# Mutating a nanobody against a DUF6894 protein

The target was a DUF6894 domain-containing protein from Fulvimarina manganoxydans.

Target sequence: MTHASGAAMPRFFFHVTNGARELDREGTELPSFEAARAQAVMFGATVLQHQPDLVLNSGSWRVEVTDETGCLLFVIAMLAMSSPQAEAIH

Starting nanobody, numbered sequentially along the chain: QVQLVESGGGLVQAGGSLRLSCAASGADKKGLLPTWFRQAPGKEREFVAAVFSGRTLKTYLPSVKGRFTISRDNAKNTVYLQMSSLKPEDTAVYYCGGGRLGLVASNNFPDYWGQGTQVTVSS

This is the structural model for those sequences.
Amino acid sequence: MTHASGAAMPRFFFHVTNGARELDREGTELPSFEAARAQAVMFGATVLQHQPDLVLNSGSWRVEVTDETGCLLFVIAMLAMSSPQAEAIH
Amino acid sequence: QVQLVESGGGLVQAGGSLRLSCAASGADKKGLLPTWFRQAPGKEREFVAAVFSGRTLKTYLPSVKGRFTISRDNAKNTVYLQMSSLKPEDTAVYYCGGGRLGLVASNNFPDYWGQGTQVTVSS
């Protein structure tokens, strides 16, 4: 993974899954992979804080970060699962 | 050190549209991605929409999804909220706010709010 500070900035693609997958067709130039990873993690934190039903009610929620060739660089996924014991209470 | 200034509010009839802007300025603004909130009189402030640098990294309050569109202009450090099909229940002061940054983005954890912009939707 190259650092782009002071040179050509790498482009990252953020594909979001909440039931259906939404492909990022444009991508975004960011100074580094670390910056892209931080964006994905902070977005996940925002969803969890303000939109928890997206995590609780969907089968999975994730963001996949790829480079321009489609190579997967990072995934953040959130799952909320109840134990069989908790489901029996209903 | 970071300032957030909202603009674009006003009085509009139900079914109308408004475009709100949140401009960020000051030192550490580059990593700040303002989030839209709103507060009606006598109610708690509620989340409305957020967008991050990636265009797909956006989420909305369910009651506004499909009617509001959030966007970002990185060159201007500005986040926009395009509001359409406005309803009287959308009447509120709209704030943009910067939440605490995570450890991977910055060691600073400032909590920044703008002064707010009033949106009033008449029936």

All the structures and outcomes below were computed, and none was measured in an experiment.

## Round 1: L33K, S53A, T56N and L57R

With L33K, S53A, T56N and L57R, the nanobody ranked far lower than the starting design, which remained the current lead. The variant had no reliable placement on the target.

Three of the replaced residues belonged to CDR2, the loop that made most of the contacts. S53 had hydrogen-bonded to the target's T28 and Q39, and T56 to the backbone of target F14. L57 had nestled against target F14, Q39, F43 and V63, a largely hydrophobic patch where a strand region meets a helix. L33, in CDR1, had only grazed Q39. A charged arginine in that patch was a plausible culprit, though the four effects could not be separated.

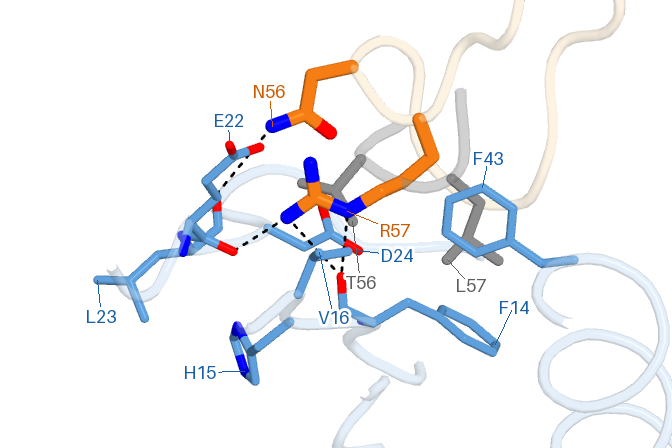
L57R and T56N near target F14, E22, D24 and F43, with old side chains in gray, new ones in orange and target residues in blue. Only one of the repeated predictions is pictured each time, with dashes for its possible hydrogen bonds; a bond that most other predictions lack is treated as absent in the text.

## Round 2: F52M, R55K, L57F and K58T

Four CDR2 mutations, F52M, R55K, L57F and K58T, made the modelled interaction much weaker, and the set was dropped.

No dependable complex emerged. F52 had laid its ring on the target helix at Q39, M42, F43 and T46, while R55 had formed a salt bridge with target E26. The replacements kept the hydrophobic character at 52 and 57 and the charge at 55, so shape may have mattered as much as chemical class. Methionine lacks a flat ring, and phenylalanine needs more room than leucine.

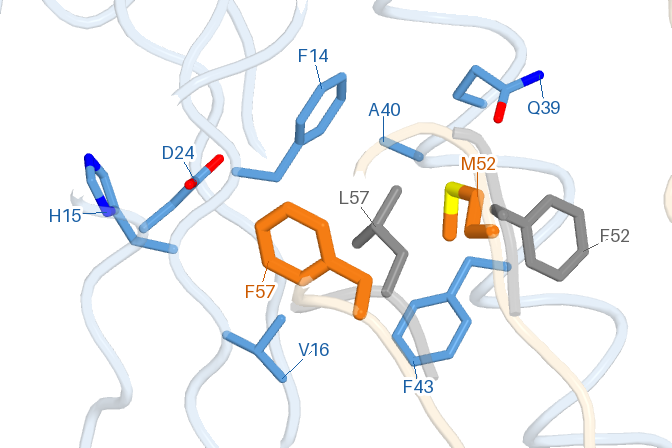
L57F and F52M, laid onto the earlier design's pose, near target F14, V16, Q39 and F43.

## Round 3: K58W

The single mutation K58W ranked far lower and was discarded.

K58, in CDR2, had only brushed target F43, yet with tryptophan there the nanobody found no convincing position. So faint a contact did not explain the drop. Perhaps the bulky ring disturbed the neighbouring L57 and T59, both of which rested on F43.

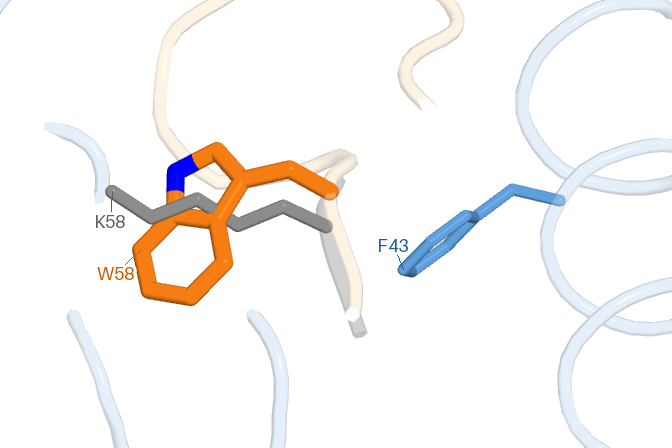
K58W beside target F43.

## Round 4: L32F, G54S, G99R and F109Y

Combining L32F, G54S, G99R and F109Y made the modelled interaction stronger, and this variant became the current lead.

In CDR2, G54 had only skimmed the target. Serine lay against target F14 and hydrogen-bonded to D24, a natural partner for a small hydroxyl group. In CDR3, R99 reached target M42, where glycine had made no lasting contact. Position 32 in CDR1 and position 109 in CDR3 had no regular partner before or after.

Some packing was lost, between binder S53 and Q39, R55 and E26, and L101 and M42, although the salt bridge survived. S54 and R99 were the likeliest contributors, but neither was tested alone.

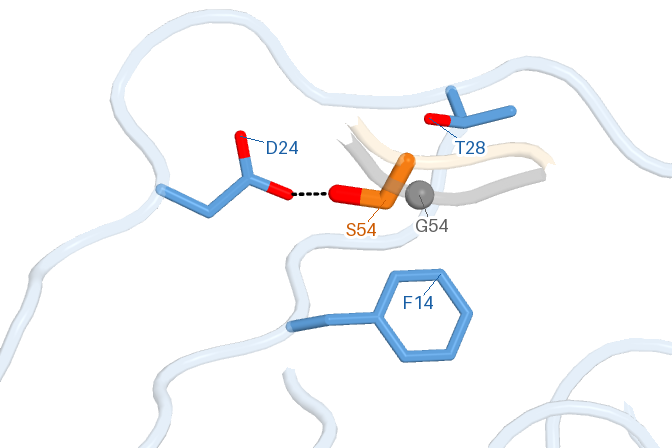
G54S among target F14, D24 and T28.

## Round 5: L57I

L57I weakened the modelled interaction sharply, so the current lead kept its leucine.

Leucine had fitted against target F14, F43 and V63, whereas the isoleucine variant could not be placed with confidence. The two residues are equal in size and similarly hydrophobic, but isoleucine branches closer to the backbone. This suggested that the patch, or the loop presenting the side chain, depended on leucine's particular shape.

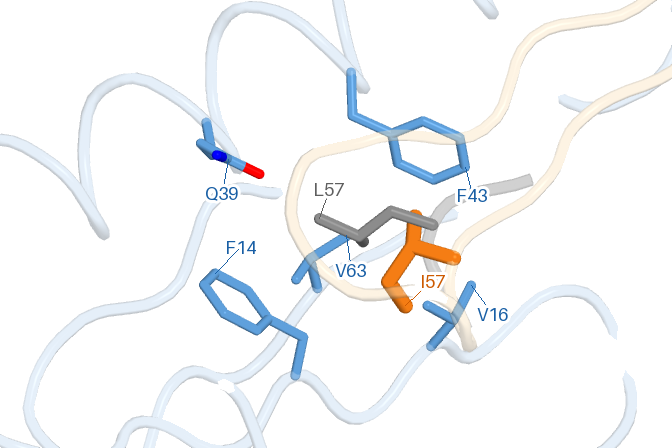
L57I, laid onto the earlier design's pose, with target F14, V16, Q39, F43 and V63.

## Round 6: D28S, F52L, R55N and R100G

The variant carrying D28S, F52L, R55N and R100G fell far below the current lead and went no further.

Its position on the target was uncertain. Binder D28 in CDR1 and R100 in CDR3 had made little or no contact, so suspicion fell on CDR2. Leucine offered less surface than F52 to cover the target helix, and neutral asparagine could not replace the salt bridge to E26. Either change could have hurt.

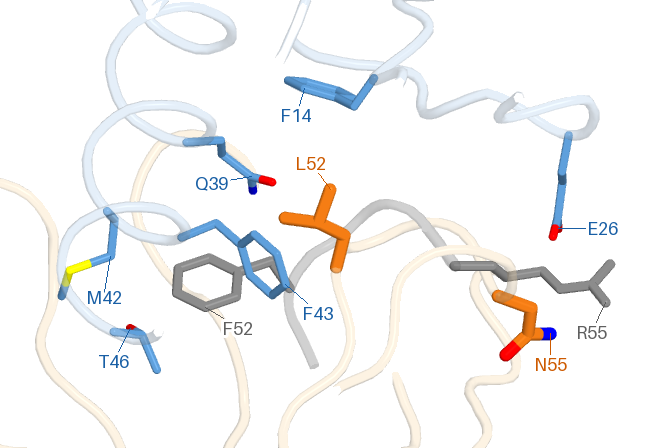
F52L and R55N with target E26, Q39, M42, F43 and T46.

## Round 7: S53G

S53G ranked lower, and the current lead was unchanged.

Serine at this CDR2 position had held target Q39 through both backbone and side-chain hydrogen bonds. Glycine kept only the backbone interaction, and binder L33 also came away from target M42. Losing the polar side chain probably accounted for the decline, and glycine may also have loosened the loop.

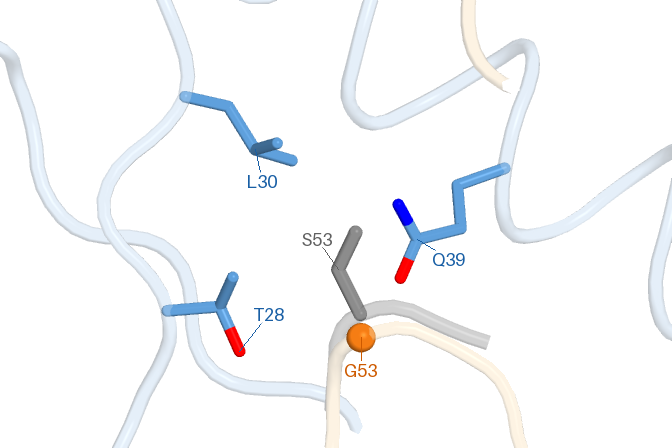
S53G near target T28, L30 and Q39.

## Round 8: S53Q

With S53Q, the modelled interaction grew stronger, and the mutation was carried forward in the current lead.

Glutamine preserved the hydrogen bonding to target Q39 and also lay against that residue. Together with the glycine result, this suggested that the site rewarded a polar side chain with enough length to add packing.

CDR3 contacts shifted as well. R99 hydrogen-bonded to target T46, and L103 settled on A38 and V41, while binder L33 and R99 lost their packing on M42. Part of the benefit may therefore have been indirect.

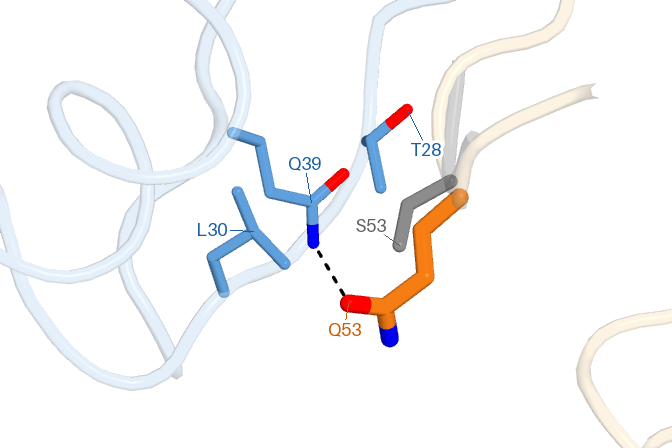
S53Q near target T28, L30 and Q39.

## Round 9: R55G

After R55G the design ranked far lower, so arginine stayed.

Glycine gave up both the packing and the salt bridge with target E26. Its CDR2 neighbours suffered too: S54 lost its hydrogen bond to D24, and T56 let go of the F14 backbone and E22. New contacts from framework F37 and F47 to target H50 and Q51, and a backbone hydrogen bond between S54 and target T28, did not compensate. R55 appeared to anchor this stretch of CDR2 against the target's acidic loop.

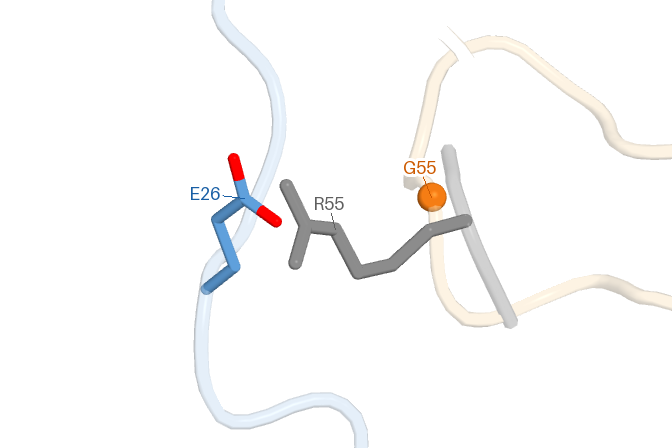
R55G beside target E26.

## Round 10: F52L, S54D, L57I and L103W

F52L, S54D, L57I and L103W together left the modelled interaction much weaker, and none was kept.

The prediction gave no trustworthy arrangement. L57I had been heavily penalized alone and might have been enough to explain this. In addition, aspartate put a negative charge where S54 had bonded to the negative target D24. F52L removed the ring from the helix, and tryptophan added bulk where L103 had met A38 and V41.

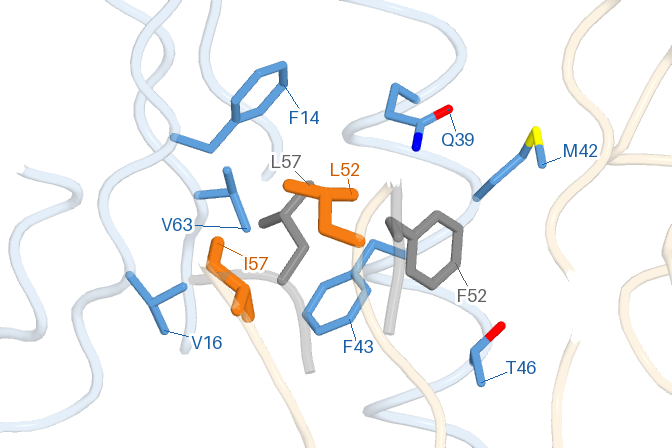
L57I and F52L with target F14, Q39, M42, F43, T46 and V63.

## Round 11: L33M, A50S, L57P and R100Q

Next came L33M, A50S, L57P and R100Q, which ranked far below the current lead and were set aside.

The binding position was again unresolved. Binder L33, A50 and R100 had been marginal to the interface, which pointed toward L57P. Proline restricts the backbone and lacks leucine's reach toward target F14, F43 and V63.

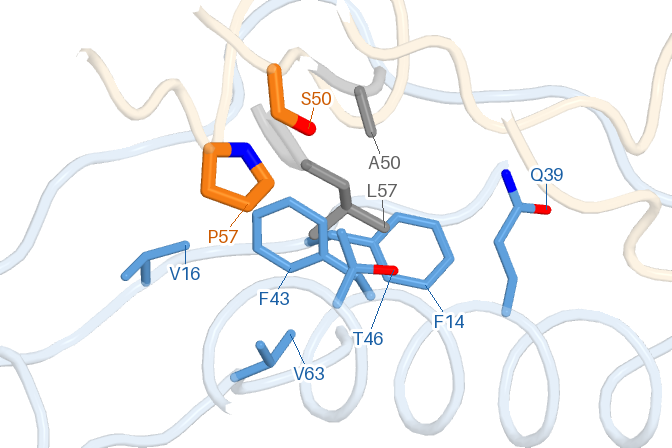
L57P and A50S near target F14, Q39, F43, T46 and V63.

## Round 12: A105S

A105S left the ranking essentially unchanged, and the current lead retained alanine.

Neither residue at this CDR3 position made lasting contact with the target, which fitted the neutral result. Binder F52 lost its packing on target T46 without an evident net cost.

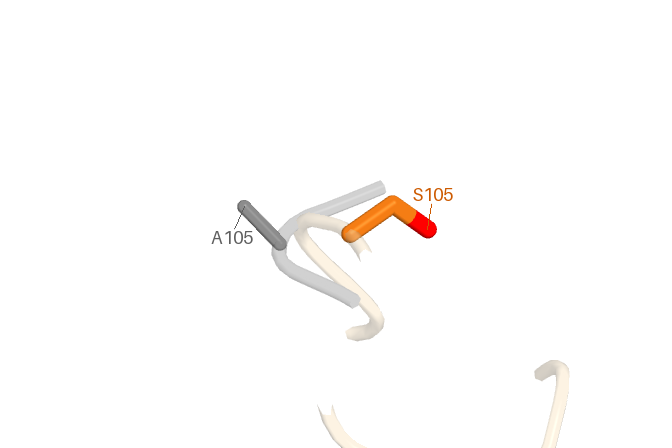
A105S, with the old binder laid onto the new pose and no target residue close enough to be drawn.

## Round 13: L57F, T59N, G102A and L103V

The modelled interaction became far weaker with L57F, T59N, G102A and L103V, so the current lead stood.

No credible pose was found. As in round 2, phenylalanine may have been too large for leucine's site. T59, in CDR2, had packed on target F43 and V47 while hydrogen-bonding to Q51, and asparagine lacked threonine's methyl group for such packing. In CDR3, valine shortened the side chain facing A38 and V41. The blame could not be divided.

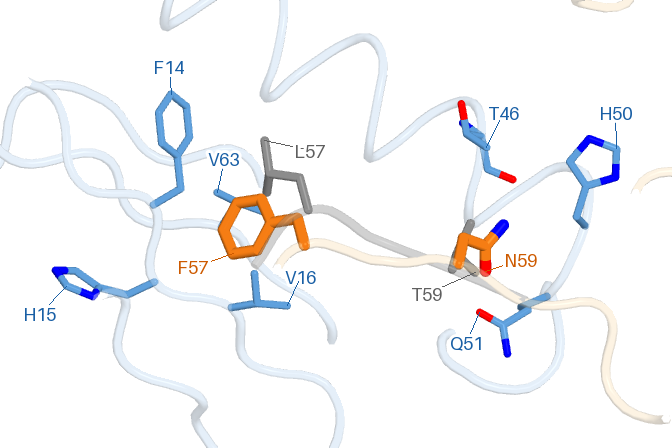
L57F and T59N, laid onto the earlier design's pose, near target F14, T46, H50, Q51 and V63.

## Round 14: L33A, T59A, G102K and L103R

L33A, T59A, G102K and L103R produced a lower ranking and were not adopted.

Alanine at 59 lost the hydrogen bond to target Q51 and retained only glancing contacts. In CDR3, R103 abandoned the hydrophobic spot at A38 and V41, K102 found no partner, and R99 lost its bond to T46. Binder F52 and S54 gained contacts with Q39, but evidently not enough. The losses at 59 and 103 offered the simplest explanation, though neither was isolated.

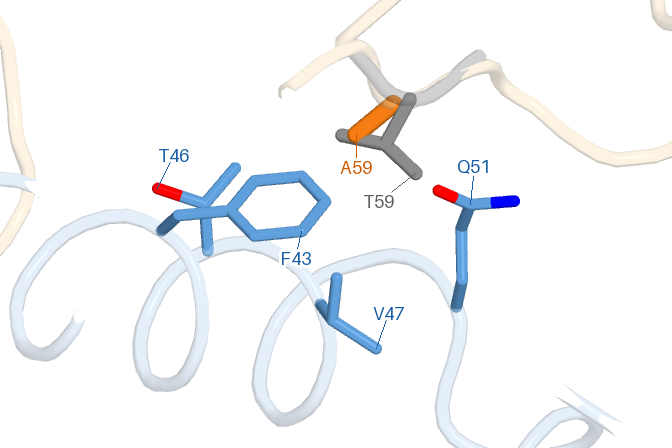
T59A with target F43, T46, V47 and Q51.

## Round 15: G31M, L33S, P34M and A105S

The combination of G31M, L33S, P34M and A105S ranked higher and took over as the current lead.

None of these positions consistently touched the target, before or after. Instead, binder F32, introduced in round 4, now packed on target A38 and Q39 and formed a backbone hydrogen bond with Q39. Meanwhile, framework F47 and CDR3's R99 lost their contacts with T46.

Glycine and proline strongly influence backbone shape, so replacing them may have rearranged CDR1 and brought F32 to the helix. Since A105S had been neutral alone, the CDR1 mutations were the more likely cause, though no single one could be credited.

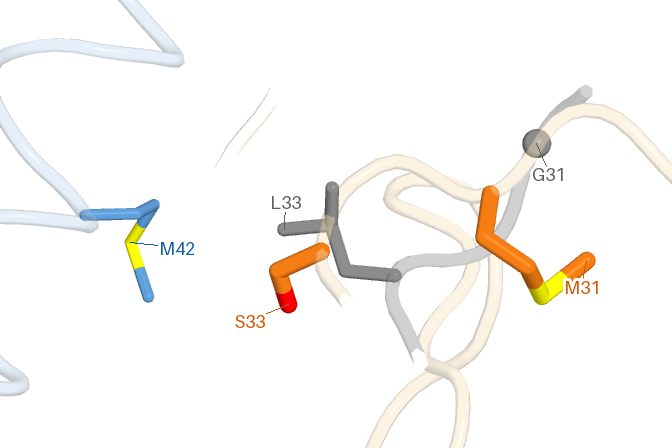
L33S and G31M near target M42.

## Round 16: F32L, S54T, L57D and Y109E

With F32L, S54T, L57D and Y109E, the modelled interaction weakened greatly, and all four were rejected.

The variant had no well-defined pose. Aspartate placed a charge in L57's hydrophobic patch, and leucine removed the F32 ring from target A38, Q39 and M42. Threonine might also have crowded S54's spot between F14 and D24. Y109 had only brushed target Q49. L57D looked the harshest change, but that remained an inference.

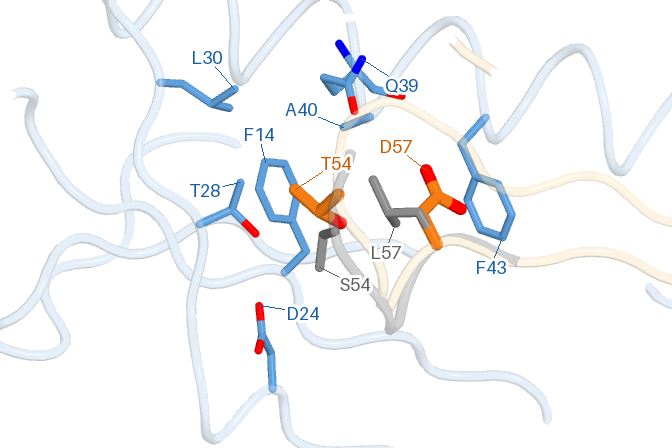
L57D and S54T, laid onto the earlier design's pose, near target F14, D24, Q39 and F43.

## The final design

The best design overall came from round 15. It ranked far higher than the start, had a confidently predicted interface, and carried G31M, L32F, L33S, P34M, S53Q, G54S, G99R, A105S and F109Y.

Final sequence: QVQLVESGGGLVQAGGSLRLSCAASGADKKMFSMTWFRQAPGKEREFVAAVFQSRTLKTYLPSVKGRFTISRDNAKNTVYLQMSSLKPEDTAVYYCGGRRLGLVSSNNYPDYWGQGTQVTVSS

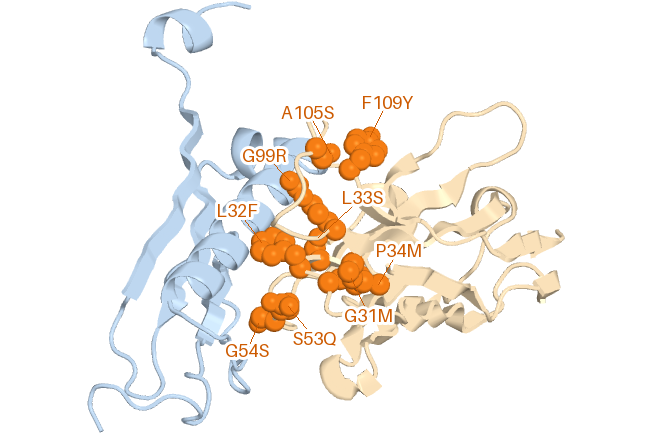
The whole final complex, with the target in pale blue, the binder in pale orange and side chains that differ from the start as orange spheres.

## What this target wants from a binder

The predictions favored an interface carried by CDR2. They preferred leucine at binder position 57, against target F14, Q39, F43 and V63, and arginine at 55, paired with E26. At 53, glutamine beat serine and glycine did worse, pointing to a polar side chain that could also pack on Q39. Single mutations supported these three preferences.

With less direct evidence, the predictions favored aromatic rings at 52 and 32 against the helix around Q39 and M42. They also favored small hydroxyl-bearing residues: S54 for target D24, T56 for the F14 backbone, and T59 for F43, V47 and Q51. At the edge of the final interface, binder F47 packed on target H50, while Y60 and N108 hydrogen-bonded to Q51 and Q49, respectively.

The predictions argued against removing the arginine at 55, stripping the side chain from 53 or putting tryptophan at 58. Above all, they favored leaving L57 alone: every variant that replaced it ranked far lower, even when the only change was to isoleucine.